# A nanobody against lipoprotein LprC

The target is the mycobacterial lipoprotein LprC: MTTDILAKTVGADPLDIQSTFVGAICRWQAANPAGLIDITRFWFEQGSLANERKVAEGLKYQIESRSIAGVQSIVMRPNDPNGSCGVASDAAGVVGWWVNPQAPGIDACAQAIKLMELTLSTNS

The starting nanobody, numbered sequentially along its chain: QVQLQESGGGLVQAGGSLRLSCAVSGITISAAWMYWYRQAPGKQRELVAIINIYGYIEYADSAKGRFTISRDNTKNTVYLQMDNLKPEDTAVYYCNALDPFRDYWGQGTQVTVSS

All structures and binding outcomes here are computed predictions rather than measurements.

## CDR2 and nearby CDR1

The starting design is the first template. Its Asn52, in CDR2, grazes LprC's Ile25 and Phe44. With Asn52→Thr, predicted affinity rises, and this variant becomes the template. Threonine still brushes Ile25, while the nanobody's Tyr54 gains a hydrogen bond to target Glu52. The branched side chain may help position the loop.

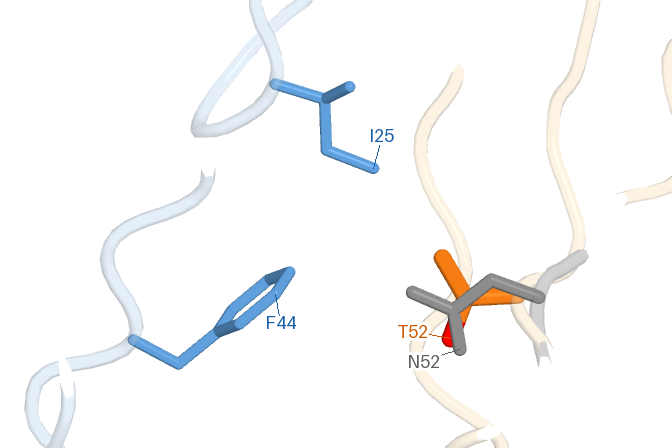
Asn52→Thr beside Ile25 and Phe44, with the old side chain gray, the new one orange and target residues blue. In every panel, a dashed line is a polar contact in that particular model; only those that persist from model to model count as bonds in the text.

Ile50→Thr/Tyr54→Leu alters an isoleucine resting on target Ile25 and a tyrosine that lies against Phe42, Glu52 and Val55, hydrogen-bonding to Glu52 and Trp98. The modelled interaction gets much weaker. Thr50 still meets Ile25, but Leu54 packs only against Asn51 and Val55. Losing the ring and hydroxyl is a plausible cause, though neither replacement is isolated.

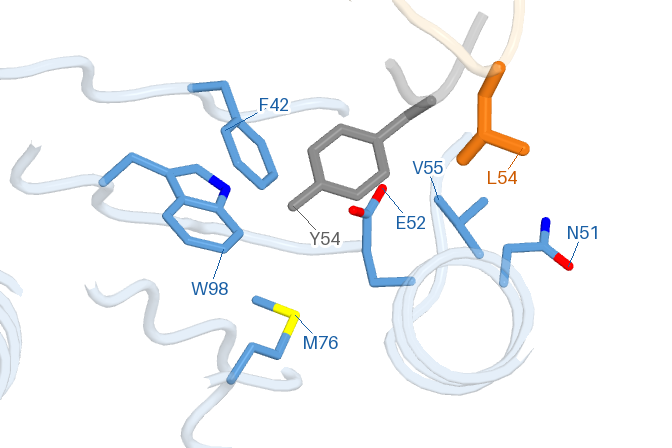
Tyr54→Leu among target Phe42, Glu52, Val55 and Trp98.

Ile50→Phe changes only the residue on target Ile25. Predicted affinity falls sharply, and no reliable binding pose emerges. The ring may be too bulky for this spot.

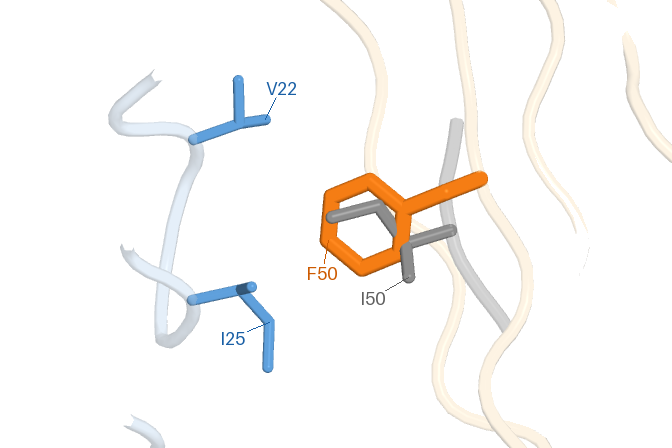
Ile50→Phe near target Val22 and Ile25.

Ser30→Val/Ile53→Val involves lighter contacts: Ser30 in CDR1 skims target Leu59, and Ile53 skims Val55, Leu59 and Tyr61. The pair is predicted to be strongly deleterious. Val30 still grazes Leu59, Val53 reaches only Val55, and the nanobody's Phe101 loses its backbone hydrogen bond to target Asn82. These modest shifts hardly explain the size of the drop.

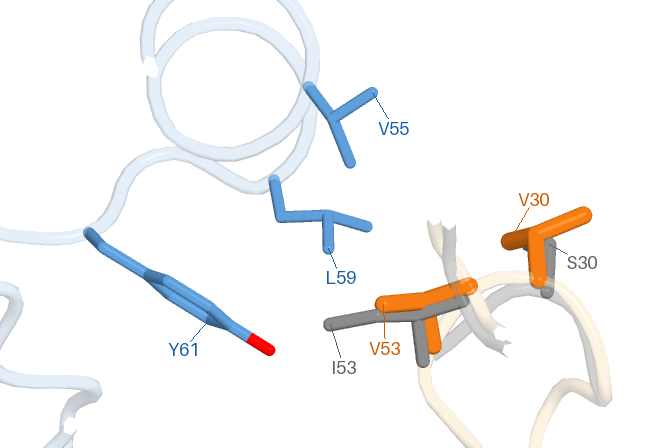
Ile53→Val/Ser30→Val with target Val55, Leu59 and Tyr61.

## CDR3 and position 56

Phe101→Arg replaces a CDR3 ring lying on LprC's loop at Asn79, Asp80 and Pro81, with a backbone hydrogen bond to Asn82. The variant outperforms the template in silico and takes its place. Arginine keeps that bond and packs against Asp80. A positive charge may suit this polar, acidic loop, although no salt bridge appears.

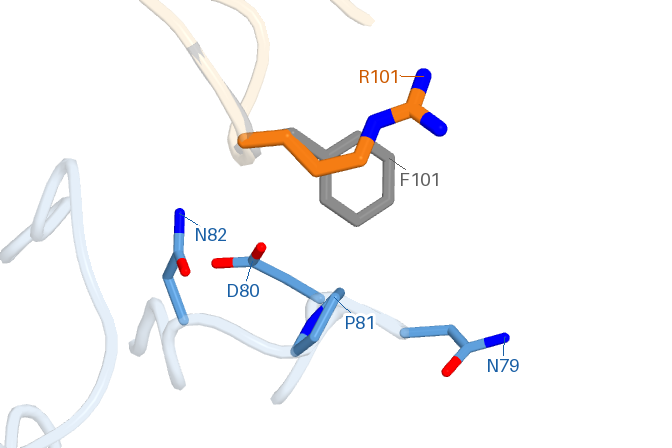
Phe101→Arg at the target loop from Asn79 to Asn82.

In Tyr56→Val/Asp103→Thr, the old tyrosine rests on target Phe44. The aspartate forms a salt bridge with target Arg27 and a backbone hydrogen bond to Gln102, but sits near the like-charged Asp38. Predicted affinity increases, and both replacements are carried forward. Val56 retains Phe44, which Tyr54 now also touches. Thr103 gives up the salt bridge, keeps the Gln102 bond and hydrogen-bonds to Asp38. Relief of repulsion may contribute, but the two effects cannot be separated.

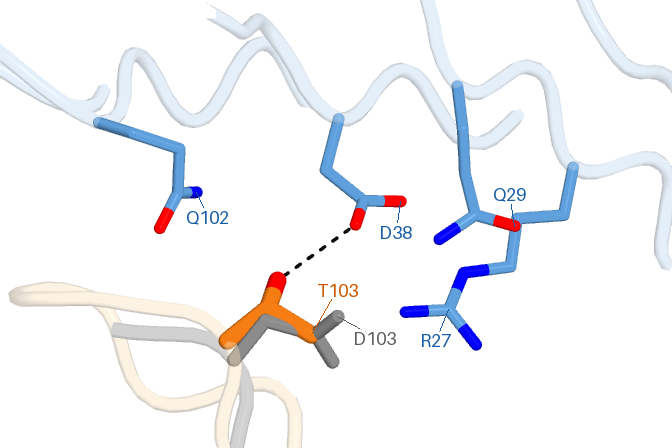
Asp103→Thr among target Arg27, Gln29, Asp38 and Gln102.

## The flanks of CDR2

Ile53→Leu reshapes a side chain in loose contact with Val55 and Leu59 on the target's helix. Predicted affinity decreases. Leucine grazes only Val55. Amid other shifts, Tyr54 leaves target Phe42 and Arg101 loses its bond to target Asn82, suggesting that side-chain shape here affects how the whole nanobody sits.

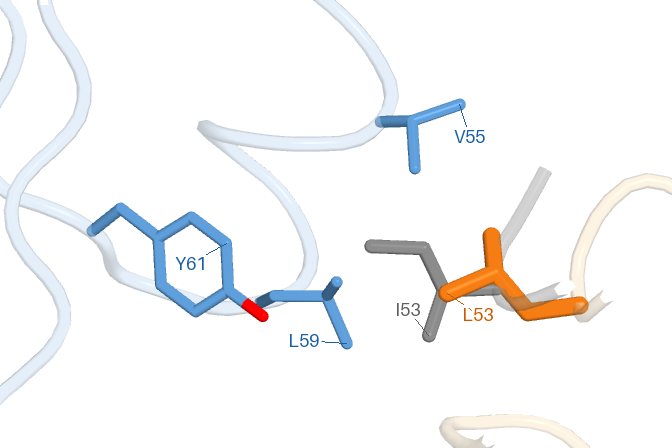
Ile53→Leu facing target Val55, Leu59 and Tyr61.

Val56→Tyr/Glu58→Asp restores the ring beside target Phe44 and shortens a glutamate that touches Gly23 and hydrogen-bonds to the backbone of Ala24. This variant underperforms in silico. Asp58 keeps the bond, and Tyr56 gains wider packing and a hydrogen bond to target Glu52. However, Trp33 loses target Ile25 and Tyr54 loses Phe44, so the new contacts may come at the expense of more useful ones.

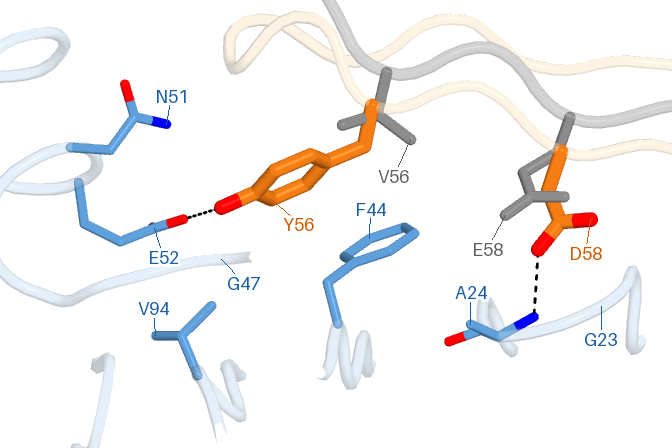
Glu58→Asp/Val56→Tyr with target Gly23, Ala24, Phe44 and Glu52.

Ile53→Leu/Glu58→Asp combines the replacements near target Val55 and Leu59 and at Gly23 and Ala24. The modelled interaction becomes far weaker, with no dependable pose. Since Leu53 alone costs less, Asp58 appears to add to the penalty in this setting.

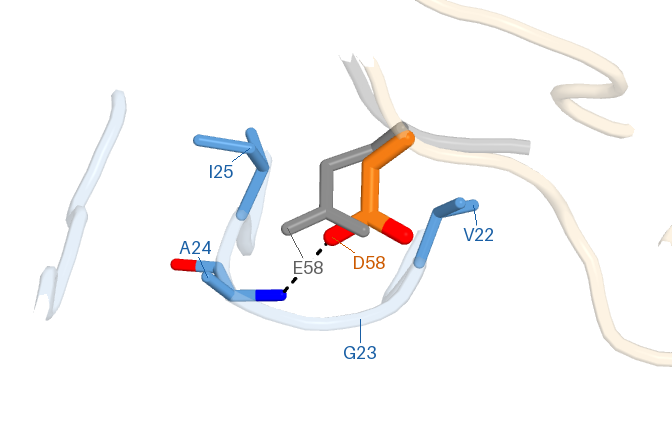
Glu58→Asp beside target residues Val22 to Ile25.

## CDR1 on the target's strands

Tyr35→Gly removes a ring that packs against LprC's Arg27. Predicted affinity falls steeply, and the complex cannot be modelled with confidence. Glycine probably leaves a gap beside the arginine and may loosen the nanobody's own strand.

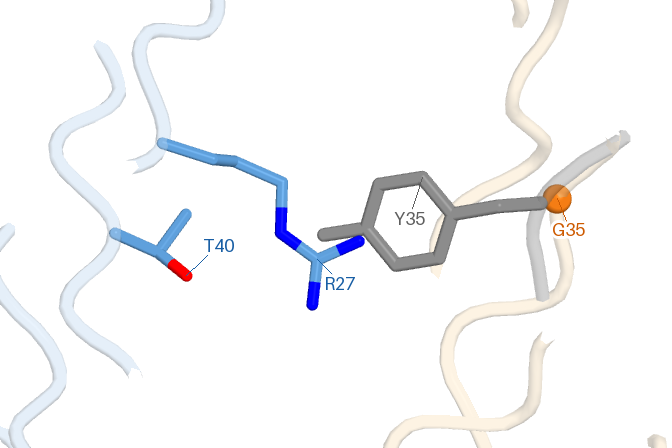
Tyr35→Gly near target Arg27 and Thr40.

Ser30→Arg/Trp33→Phe changes the serine at the fringe of target Leu59 and a tryptophan covering Ile25, Thr40 and Phe42. The modelled interaction gets stronger, making this the new template. Arg30 only grazes Leu59, while Phe33 packs against Thr40 and Trp98. The smaller ring may fit the strands better, though Arg30 could also contribute.

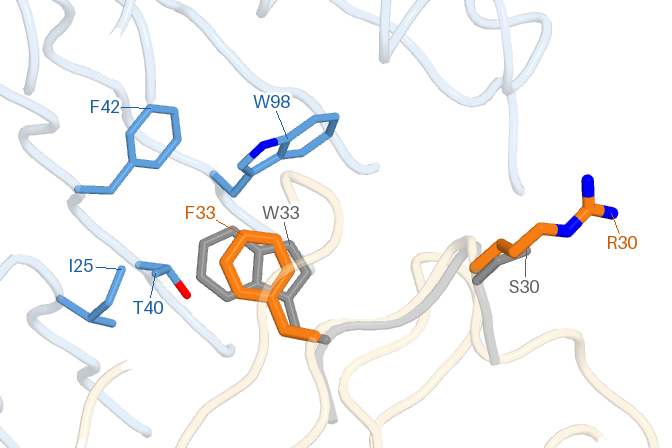
Trp33→Phe/Ser30→Arg with target Ile25, Thr40, Phe42 and Trp98.

## CDR2 positions 50, 54 and 58

Ile50→Met/Tyr54→Asn alters the contact with target Ile25 and the tyrosine now held by Phe42, Phe44, Glu52, Val55 and Trp98. The combination is predicted to be highly deleterious and yields no trustworthy pose. Asparagine is probably too short to reproduce tyrosine's packing and hydrogen bonds, although methionine may share the blame.

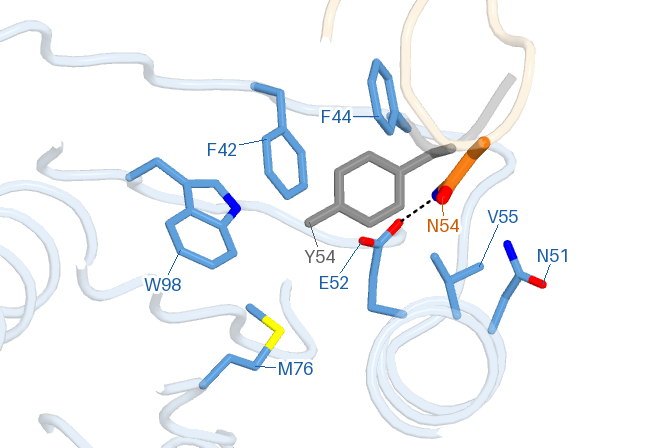
Tyr54→Asn among target Phe42, Phe44, Glu52, Val55 and Trp98.

Glu58→Ala trims the side chain that lies on target Gly23 and Ala24 and bonds to the latter's backbone. The replacement is predicted to be neutral, and the template keeps glutamate. Ala58 and Ile50 both pick up target Val22, while Thr52 loses Ile25. The hydrogen bond seems dispensable, perhaps offset by the new packing.

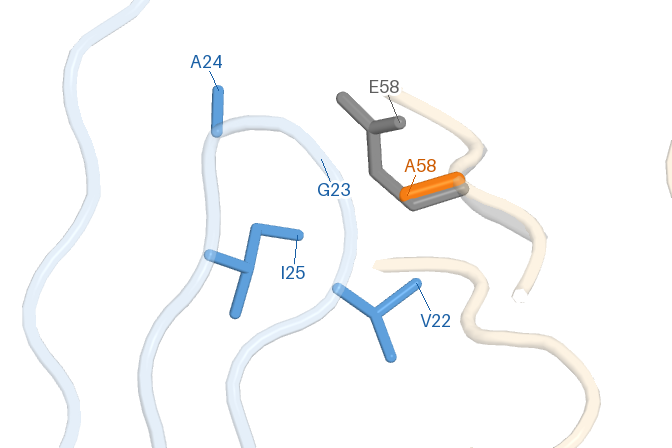
Glu58→Ala alongside target Val22, Gly23, Ala24 and Ile25.

Glu58→Tyr puts a ring at the same Gly23 and Ala24 turn of the target. Predicted affinity decreases greatly, and the pose becomes uncertain. Because alanine is tolerated, crowding is a likelier cause than the missing carboxylate.

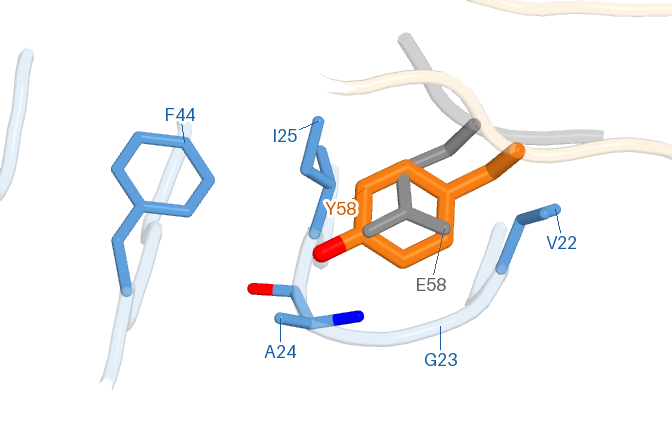
Glu58→Tyr near target Val22 to Ile25 and Phe44.

## CDR3 and position 35

Pro100→Ala replaces a proline that rests on target Pro78 and Asp80 and bonds through its backbone to Ser84. The variant underperforms in silico. Alanine keeps Pro78 and the Ser84 bond but loses Asp80. Proline probably supplies both packing surface and loop rigidity.

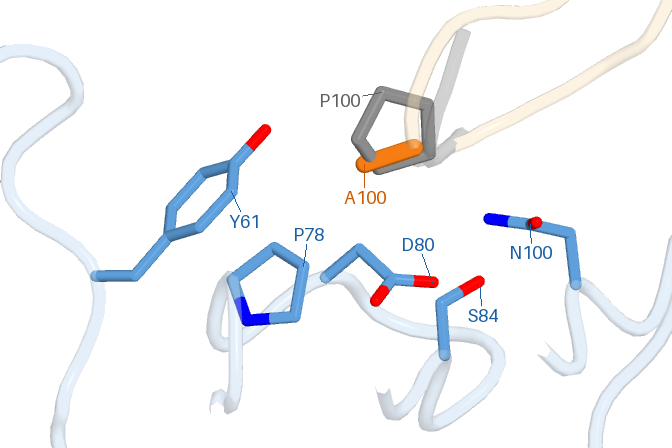
Pro100→Ala near target Pro78, Asp80 and Ser84.

Tyr35→Asn/Leu98→Pro changes the ring on target Arg27 and the leucine against target Asp38 and Asn100. Predicted affinity falls heavily, with no convincing pose. Asparagine, like glycine, cannot supply the ring, and proline may distort CDR3; either could be responsible.

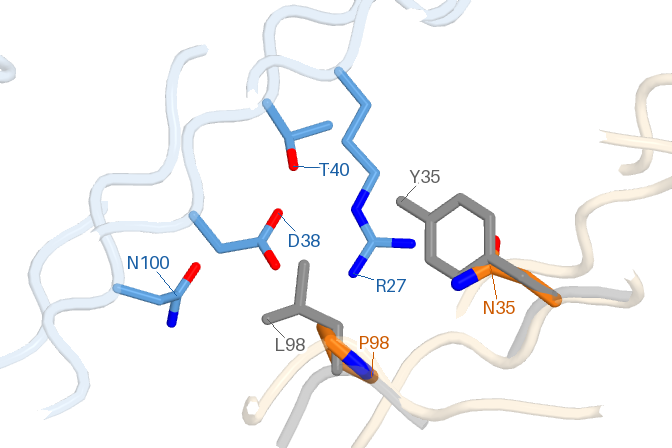
Leu98→Pro/Tyr35→Asn, laid onto the template's pose, with target Arg27, Asp38, Thr40 and Asn100.

Leu98→Tyr/Arg102→Leu alters that same leucine and an arginine that only brushes target Gln102. The modelled interaction is much weaker, and no pose is reliable. Tyrosine may crowd the space by target Asp38 and Asn100, but the loss of arginine could also matter.

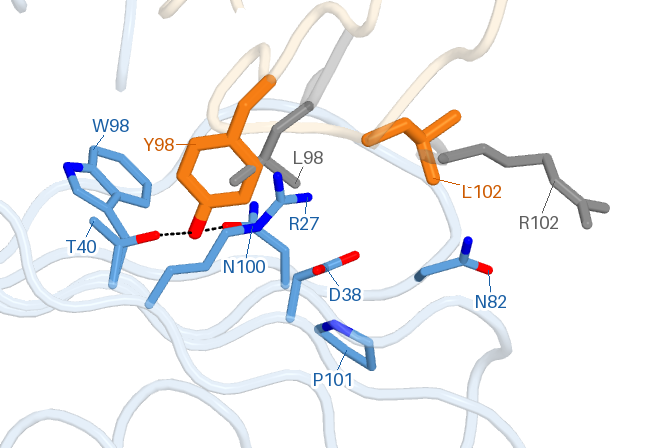
Leu98→Tyr/Arg102→Leu with target Arg27, Asp38, Trp98 and Asn100.

## What LprC wants from a binder

The best design carries Ser30→Arg/Trp33→Phe/Asn52→Thr/Tyr56→Val/Phe101→Arg/Asp103→Thr. Its interface is modelled with confidence, and its predicted affinity is far above that of the start.

Its sequence is: QVQLQESGGGLVQAGGSLRLSCAVSGITIRAAFMYWYRQAPGKQRELVAIITIYGVIEYADSAKGRFTISRDNTKNTVYLQMDNLKPEDTAVYYCNALDPRRTYWGQGTQVTVSS

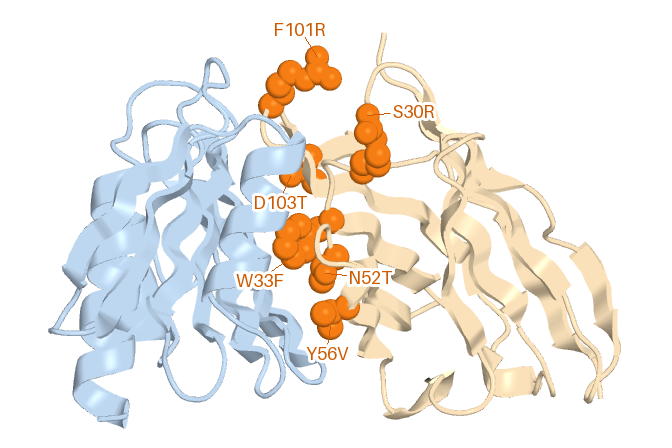
The final complex, with LprC pale blue, the nanobody pale orange and the side chains that differ from the start as orange spheres.

The predictions favor tyrosine at nanobody position 35, against target Arg27, and at 54, where the ring meets Phe42, Phe44 and Val55 and hydrogen bonds reach Glu52 and Trp98. They favor isoleucine at 50, on target Ile25, and at 53, on Val55, with small branched side chains at 52 and 56 and phenylalanine at 33. The evidence for positions 33, 54 and 56 comes only from paired replacements. The nanobody's Tyr37 and Asn96 also bond to Arg27, and its Leu47 covers Thr20 and Val22, but these remain untested.

In CDR3, the predictions favor proline at 100 and arginine at 101 beside the target's Asp80 loop. More tentatively, they favor leucine at 98 and a neutral hydroxyl at 103 near target Asp38. Position 58 accepts glutamate or alanine. The changes to avoid are aromatic bulk at 50 or 58, leucine at 53, and loss of the rings at 35 and 54.